Nanobody changes against a DUF4397 protein

The target is the DUF4397 domain-containing protein of Histidinibacterium lentulum: MIEMDDGTFETATRLGPDIIRVTGSYPGDADDGYIVDLARGLYTLVYLDIYDGSPDPSSRATYSFADPAAEMPAPEPDSTVTLDVIGLDSGGIFTETQTYSFGPAYDLDIGGCSYAAIDVEVVYGDLVNEVEVYTLLTDLSFSVLTAYDDEFGQDAYRPVRIFLP

The starting nanobody, numbered sequentially along its chain, is: EVQLVESGGGLVQAGGSLRLSCVASGIELSNFYNAWYRQPPGNERDWVATIRLYITRYADSVKGRFTVSRDNAKNTLYLQMNSLEPEDTATYYCWDYRNDIWGQGTLVTVSS

Co-folded model of the target and the binder:
């Protein structure tokens, strides 16, 4: 479980050797949240909203990548990869190019403990002004949104605690 | 016919609240970027809020007062507007990035 500075909690459950399920909850809202299935702790495979305590099937998004989870790009510091994705959500079938820019490796202090980390900038299609930044904790194979940059400014989010089983 | 239709605008006193709805028809709303913009009288259209999946973003002028949400079961995008100020007076538009479609707008008037 990871706690963010805005009070958001995310809990990870392993679904397979290369796939985790992240369940997120919002501060002050026991019944609403989200589910994200991640390949290699980074690549979104499935998304669902949690509404009134239950997953909402109408919110489901699925993303199909060319390679199985085990063969998707490993996080290489200072590298960039572009993936062609076929998705399906409530709006129908779509194609999407996802560009992942991996920053340098560094140590991130969370709650007095040090974690190996890489920041990953994600851009969808040619929307170069809409940058989502995820911090990948490489030894945990787990990532969280830590910034969002666009033409209107930047929001930042900071992990404050990690609870390991 | 593919369209986005906003509703829920009206006249409200300063400090009041309104909930805007944007209902899609002819398409189903996606989980990609959807946004609210507003156009104050005599001014350019300004960004208000954006949502993709669970990620929400807000203009500084509305942070803490406005909340964007999406209900895919109802094919609807919402904007909950609290603590309204006269400066919030504008025509509010919803926008679907994937299809590049705008609604026709709903007028919000905040009186002092």
């Amino acid at each position: 479980m990871i706690e963010m500075d805005d009070g958001t909690f995310e809990t990870a459950t392993r679904l397979g050797p290369d796939i985790i399920r992240v369940t997120g909850s919002y501060p002050g809202d026991a019944d609403d949240g989200y589910i994200v299935d991640l390949a290699r702790g980074l690549y979104t495979l499935v998304y669902l909203d949690i509404y009134d305590g239950s997953p909402d099937p109408s919110s489901r998004a699925t993303y199909s990548f060319a390679d199985p989870a085990a063969e998707m790009p490993a996080p290489e510091p200072d590298s960039t990869v572009t993936l062609d994705v076929i998705g399906l959500d409530s709006g129908g079938i779509f194609t999407e190019t996802q560009t992942y820019s991996f920053g340098p490796a560094y140590d991130l202090d969370i709650g007095g403990c040090s974690y190996a980390a890489i920041d990953v900038e994600v851009v969808y299609g040619d929307l170069v002004n809409e940058v989502e930044v995820y911090t990948l904790l490489t030894d945990l194979s787990f990532s969280v949104l830590t910034a969002y940059d666009d033409e209107f400014g930047q929001d930042a989010y900071r992990p404050v605690r990690i609870f390991l089983p | 016919e593919v369209q986005l239709v906003e509703s829920g605008g009206g006249l409200v006193q300063a400090g009041g609240s309104l909930r805007l709805s944007c209902v899609a028809s002819g398409i189903e709303l996606s989980n990609f970027y959807n946004a609210w913009y507003r156009q104050p009288p005599g001014n350019e259209r300004d960004w208000v809020a954006t949502i993709r999946l669970y990620i929400t973003r807000y203009a500084d002028s509305v942070k803490g007062r406005f909340t964007v949400s999406r209900d895919n079961a109802k094919n609807t995008l919402y904007l909950q507007m609290n603590s309204l100020e006269p400066e919030d007076t504008a025509t509010y538009y919803c926008w679907d990035y994937r299809n590049d479609i705008w609604g026709q707008g709903t007028l919000v008037t905040v009186s002092s």

No experiment stands behind these structures and outcomes; all are computed predictions.

1. How do E28Q, N31F and Y54N together affect the bound state? The binder's Glu28 rests on target Ser90, Asn31 hydrogen-bonds to Ser59 and Asp89, and Tyr54 lies against Tyr26, Tyr34, Val36 and Tyr47. The modelled complex is greatly destabilised, so the starting design remains the reference. Gln28 still meets Ser90, but Phe31 finds no steady partner, Asn54 keeps only Tyr34 and Tyr47, and two neighbouring hydrogen bonds to Ser90 disappear. These losses probably add up, though no single change can be blamed.

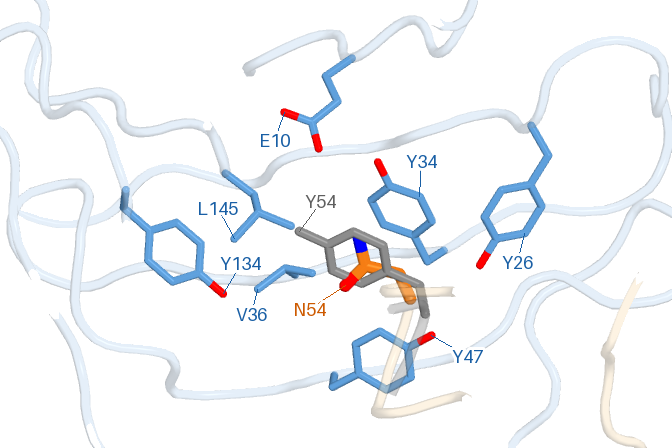
Y54N is shown near target Tyr26, Tyr34, Val36 and Tyr47, with the old side chain gray, the new one orange and target residues blue. These views use one predicted model apiece and draw its polar contacts as dashes; the description keeps to bonds found in a majority of the models.

2. If the binder carried S30N and R52F, would its predicted binding get stronger? Ser30 only grazes target Asp89, Ser90 and Gly91, while Arg52 in CDR2 forms a salt bridge with Glu132 and both stacks against and hydrogen-bonds to Tyr124. No, predicted binding is far weaker, and no reliable pose emerges. Losing arginine's charge is a plausible cause, but this variant cannot separate the changes.

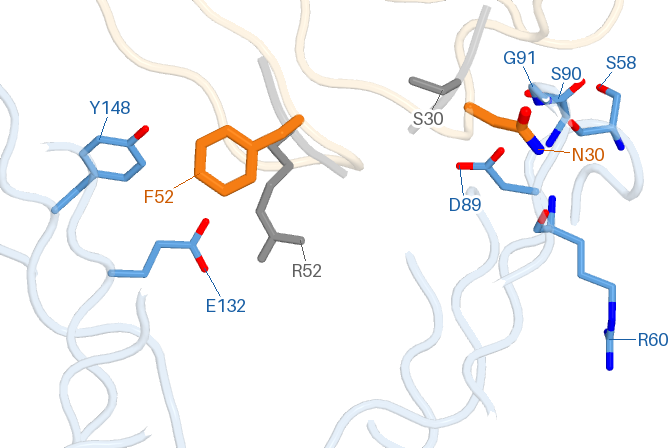
R52F and S30N are laid onto the reference pose near target Glu132, Asp89 and Ser90.

3. Should I prioritize Y33V? In CDR1, Tyr33 lies against target Leu127 and Tyr148 and hydrogen-bonds to Glu132. No, predicted binding falls sharply, leaving the binder's placement uncertain. Valine is short and has no hydroxyl, so it probably can neither span the two hydrophobic partners nor reach the carboxylate.

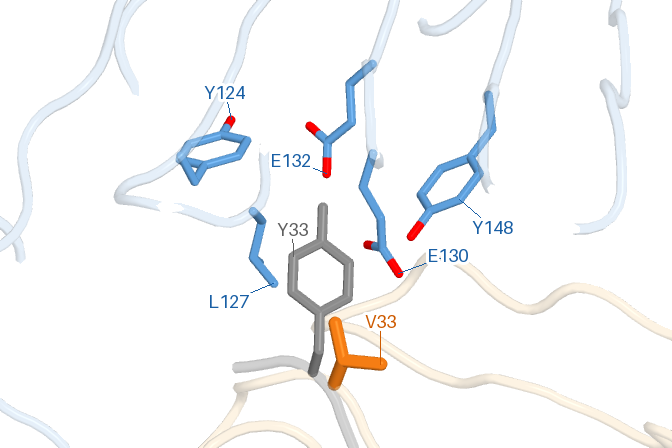
Y33V is shown with target Leu127, Glu132 and Tyr148.

4. Is modelled binding tighter, looser or the same with L29I? Leu29 in CDR1 hydrogen-bonds to target Ser90 through its backbone. It is predicted to be tighter, and this variant becomes the reference. Ile29 makes the same bond, so the contacts do not explain the gain. Its branch close to the backbone may help hold the loop in shape.

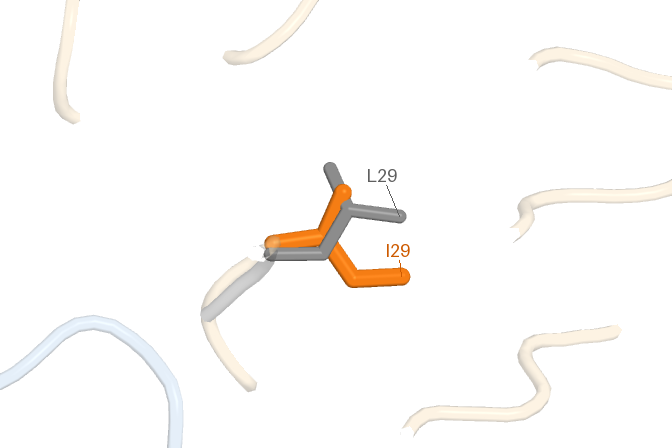
L29I is shown with no target residue near enough to draw.

5. With budget only for predicted improvements, does R98N qualify? Arg98 in CDR3 makes a salt bridge with target Asp89 and leans on Phe94. It doesn't: expected binding drops steeply, with no dependable pose. Short, neutral asparagine probably lacks both the charge for the aspartate and the length to lie along the ring.

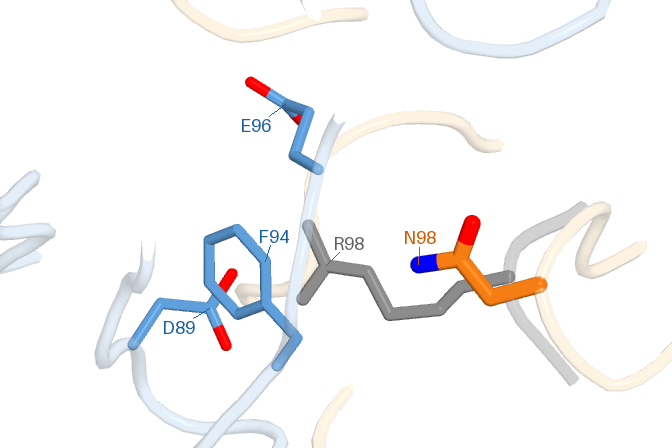
R98N is laid onto the reference pose beside target Asp89, Phe94 and Glu96.

6. Is E28F expected to improve, impair or maintain binding? In the current reference, Glu28 merely brushes target Ser90 and Gly91. The prediction is that it impairs binding. Phe28 presses on both residues and a few contacts appear elsewhere, but the binder's backbone hydrogen bonds from Ile29 to Ser90 and from Asn31 to Asp89 are lost. The bulky ring may nudge CDR1 out of register with this polar target loop.

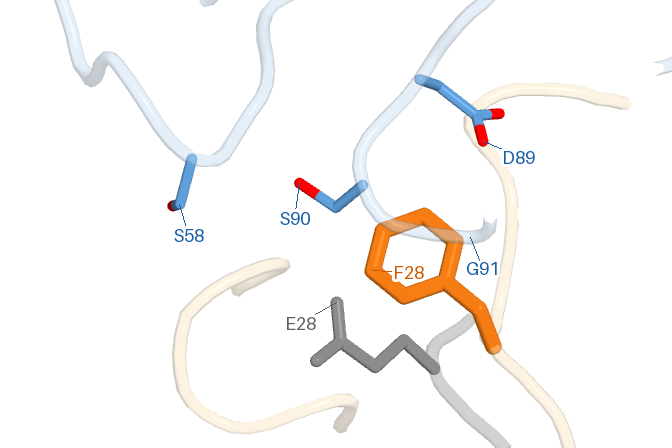
E28F is shown beside target Asp89, Ser90 and Gly91.

7. What does S30R do to the bound state? Ser30 sits at the edge of target Asp89, Ser90 and Gly91, hardly touching them. The computed complex is severely destabilised and has no trustworthy pose. Serine's faint contacts do not account for this. Although a positive charge might seem to suit Asp89, arginine may be too large for the space between the loops.

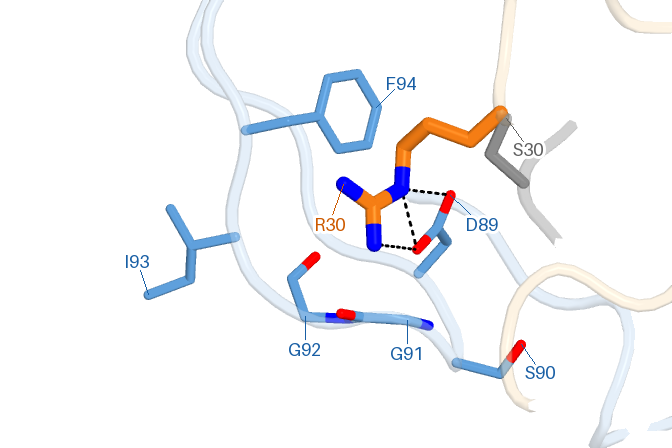
S30R is shown beside the target segment from Asp89 to Phe94.

8. Would R52F on its own strengthen computed binding? Arg52 still pairs with target Glu132 and holds Tyr124 by packing and a hydrogen bond. No, binding is predicted to weaken greatly, and the pose is unresolved. This change is therefore damaging even without S30N. A phenyl ring could stack on tyrosine, but it offers neither a charge nor a hydrogen-bond donor.

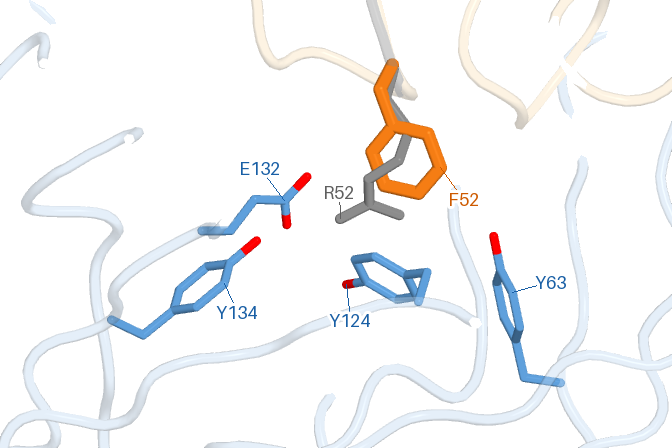
R52F is laid onto the reference pose among target Tyr63, Tyr124, Glu132 and Tyr134.

9. Is R52L worth prioritizing? It replaces the same arginine, the partner of target Tyr124 and Glu132, with an aliphatic side chain. No, expected binding is much lower, again without a convincing pose. Aromatic and aliphatic replacements fare alike, suggesting that hydrophobic contact cannot stand in for arginine's polar tip.

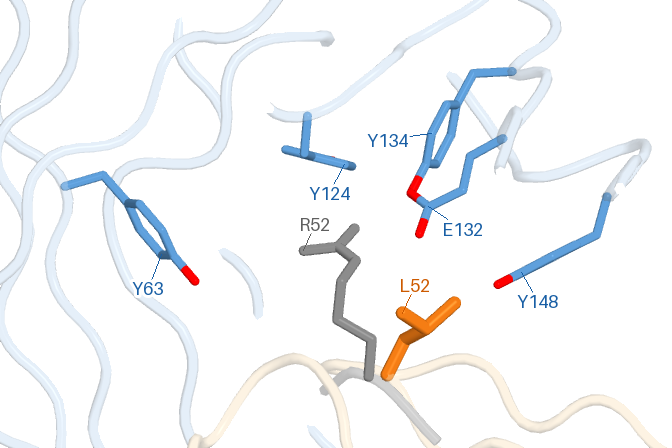
R52L is laid onto the reference pose near target Tyr124, Glu132 and Tyr148.

10. What is the computed verdict on E28T: tighter, looser or the same? Glu28 has only glancing contact with target Ser90 and Gly91. Predicted binding is about the same, and the reference stays. Thr28 sits closer to both, while the binder loses hydrogen bonds from Asn31 to Asp89 and from Asn72 to Ser90. The effects may cancel, and the negative charge here appears dispensable.

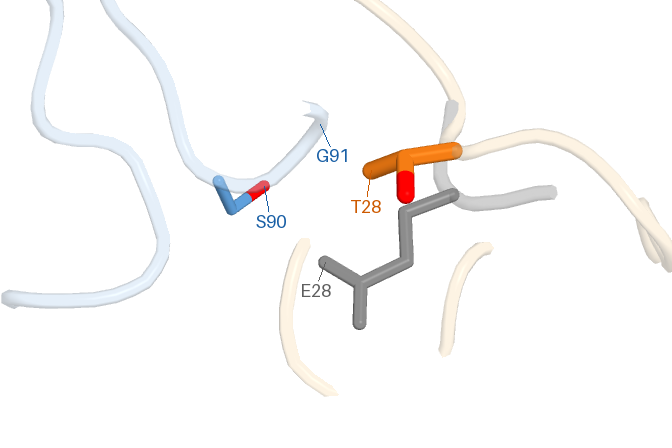
E28T is shown with target Ser90 and Gly91.

11. Do S30I, R52N and Y54I together earn a place in a budget reserved for expected gains in binding? Ser30 skims the target's Asp89 loop, Arg52 holds Tyr124 and Glu132, and Tyr54 now packs against Tyr34 and Tyr47, with a backbone hydrogen bond to the latter. They don't: computed binding falls far, and no pose is credible. Given the earlier variants, removing Arg52 could be enough, so little can be concluded about either isoleucine.

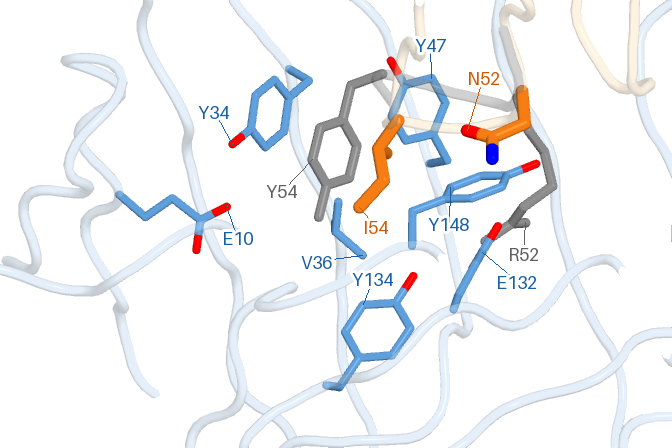
Y54I and R52N are laid onto the reference pose near target Tyr34, Tyr47 and Glu132.

12. Are N31Q and Y54H likely to improve, impair or maintain modelled binding? Asn31 hydrogen-bonds to the backbone of target Ser59 and, through its own backbone, to Asp89, which it also rests on. Tyr54 meets target Tyr34 and Tyr47. The pair is predicted to improve binding and joins the reference. Gln31 keeps both bonds and adds packing with Tyr47, Ser59 and Ala61, while His54 preserves tyrosine's contacts. The longer amide's reach may be the reason, although neither change is tried alone.

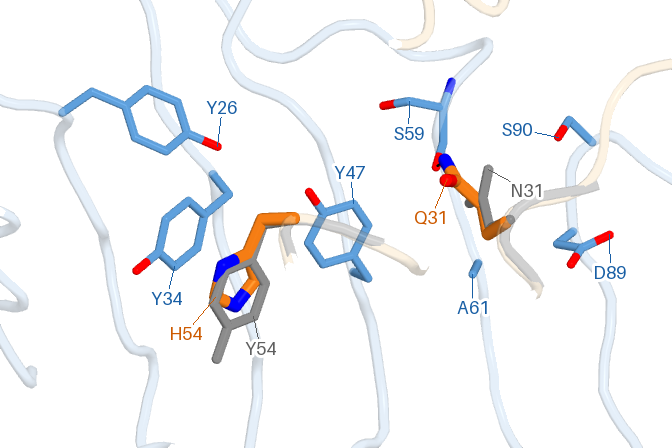
N31Q and Y54H are shown with target Tyr34, Tyr47, Ser59, Ala61 and Asp89.

13. How does the bound state respond to H54M? His54 in CDR2 lies against target Tyr34 and Tyr47 and makes a backbone hydrogen bond to Tyr47. The complex is destabilised in the model. Met54 retains these contacts, but the binder's Gln31 leaves Tyr47, and its Tyr33 trades a hydrogen bond with Glu132 for one with Tyr148. A flat ring may seat CDR2 against the tyrosines better than a flexible chain does.

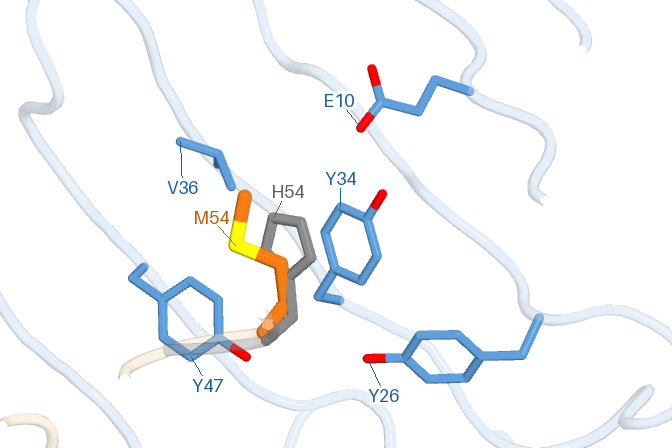
H54M is shown among target Tyr26, Tyr34, Val36 and Tyr47.

14. Would a binder carrying Y97N be expected to hold on more strongly? Tyr97 in CDR3 is only just in contact with target Leu127 and Glu130. No, predicted binding stays about level, and the change is not kept. Asn97 still grazes Leu127, so the aromatic ring seems to contribute little.

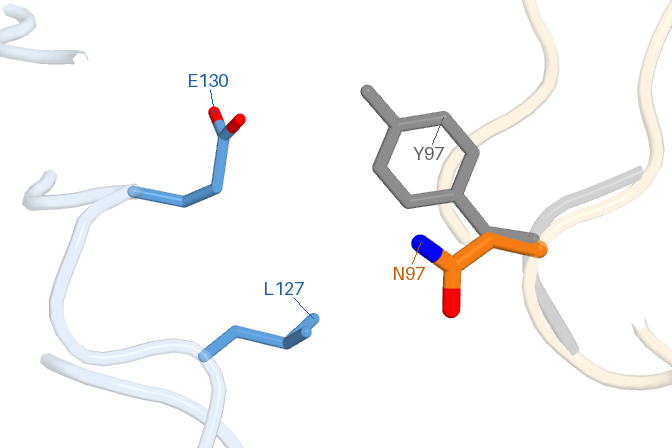
Y97N is shown near target Leu127 and Glu130.

15. Should the combination of F32K, Y97D and R98K take priority? Phe32 nestles against target Tyr124 and Leu127, Tyr97 brushes Leu127 and Glu130, and Arg98 engages Asp89 and Phe94. No, modelled binding drops a long way. Lys32 leaves the hydrophobic patch and only skims Asp89, Phe94 and Glu96. Asp97 has no lasting contact and may be repelled by Glu130. Lys98 hydrogen-bonds to the Gly91 backbone and loses the salt bridge, despite keeping a positive charge. Any of the three could contribute.

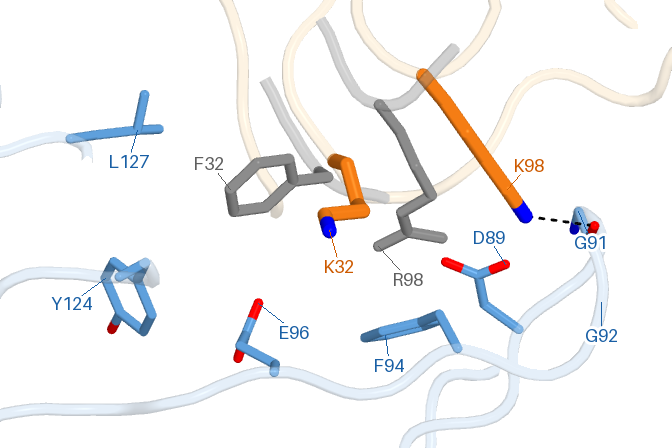
R98K and F32K are shown with target Asp89, Gly91, Phe94, Tyr124 and Leu127.

16. Do S30D, Y58L and Y97K make computed binding tighter, looser or no different? All three original residues make marginal contacts: Ser30 with the target's Asp89 loop, Tyr58 with Asp155, and Tyr97 with Leu127 and Glu130. The prediction is tighter, and all three changes enter the reference. Lys97 lies along Leu127 and forms a salt bridge with Glu130, while Asp30 and Leu58 stay peripheral and Gln31 loses some packing on Ser59. The new charge pair is the likeliest explanation, though it is not tested separately.

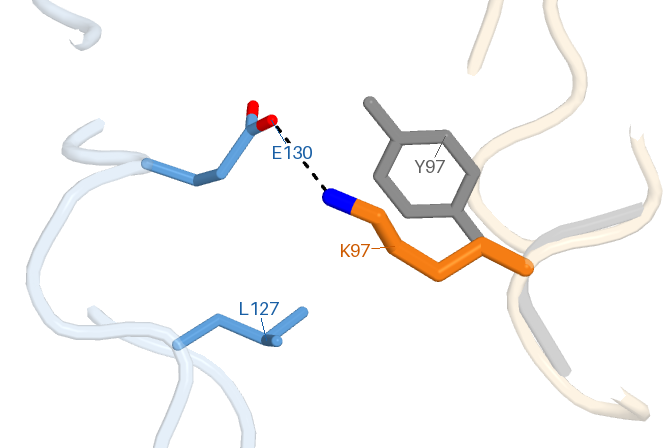
Y97K is shown with target Leu127 and Glu130.

The best design carries L29I, S30D, N31Q, Y54H, Y58L and Y97K, and is predicted to bind far better than the start: EVQLVESGGGLVQAGGSLRLSCVASGIEIDQFYNAWYRQPPGNERDWVATIRLHITRLADSVKGRFTVSRDNAKNTLYLQMNSLEPEDTATYYCWDKRNDIWGQGTLVTVSS

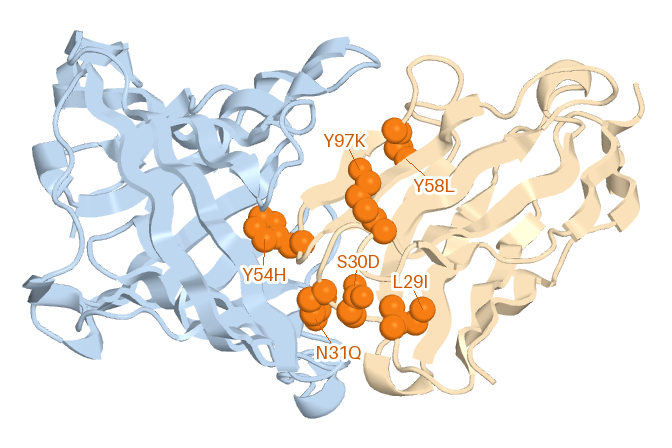
The final complex is shown with the target pale blue, the binder pale orange and side chains that differ from the start as orange spheres.

What does this target want from a binder? The predictions favor positive side chains placed against its acidic ones: Arg52 at target Glu132, Arg98 at Asp89 and probably Lys97 at Glu130. Binder Arg57 also pairs with target Asp150 and Asp155, though it is never varied. Aromatic residues suit the patch around target Tyr124, Leu127 and Tyr148, where the binder places Phe32 and Tyr33, the latter also hydrogen-bonding to Glu132.

Elsewhere on the binder, the predictions favor isoleucine at 29, an amide at 31 that can bond to the target's Ser59 backbone, and a ring at 54 against target Tyr34 and Tyr47. Glutamine and histidine are the best pair seen at those last two positions. The predictions argue against removing Arg52 or Arg98, shrinking Tyr33, and introducing phenylalanine at 28, arginine at 30 or methionine at 54. Even on this acidic target, added positive charge appears useful only where it has room and a partner within reach.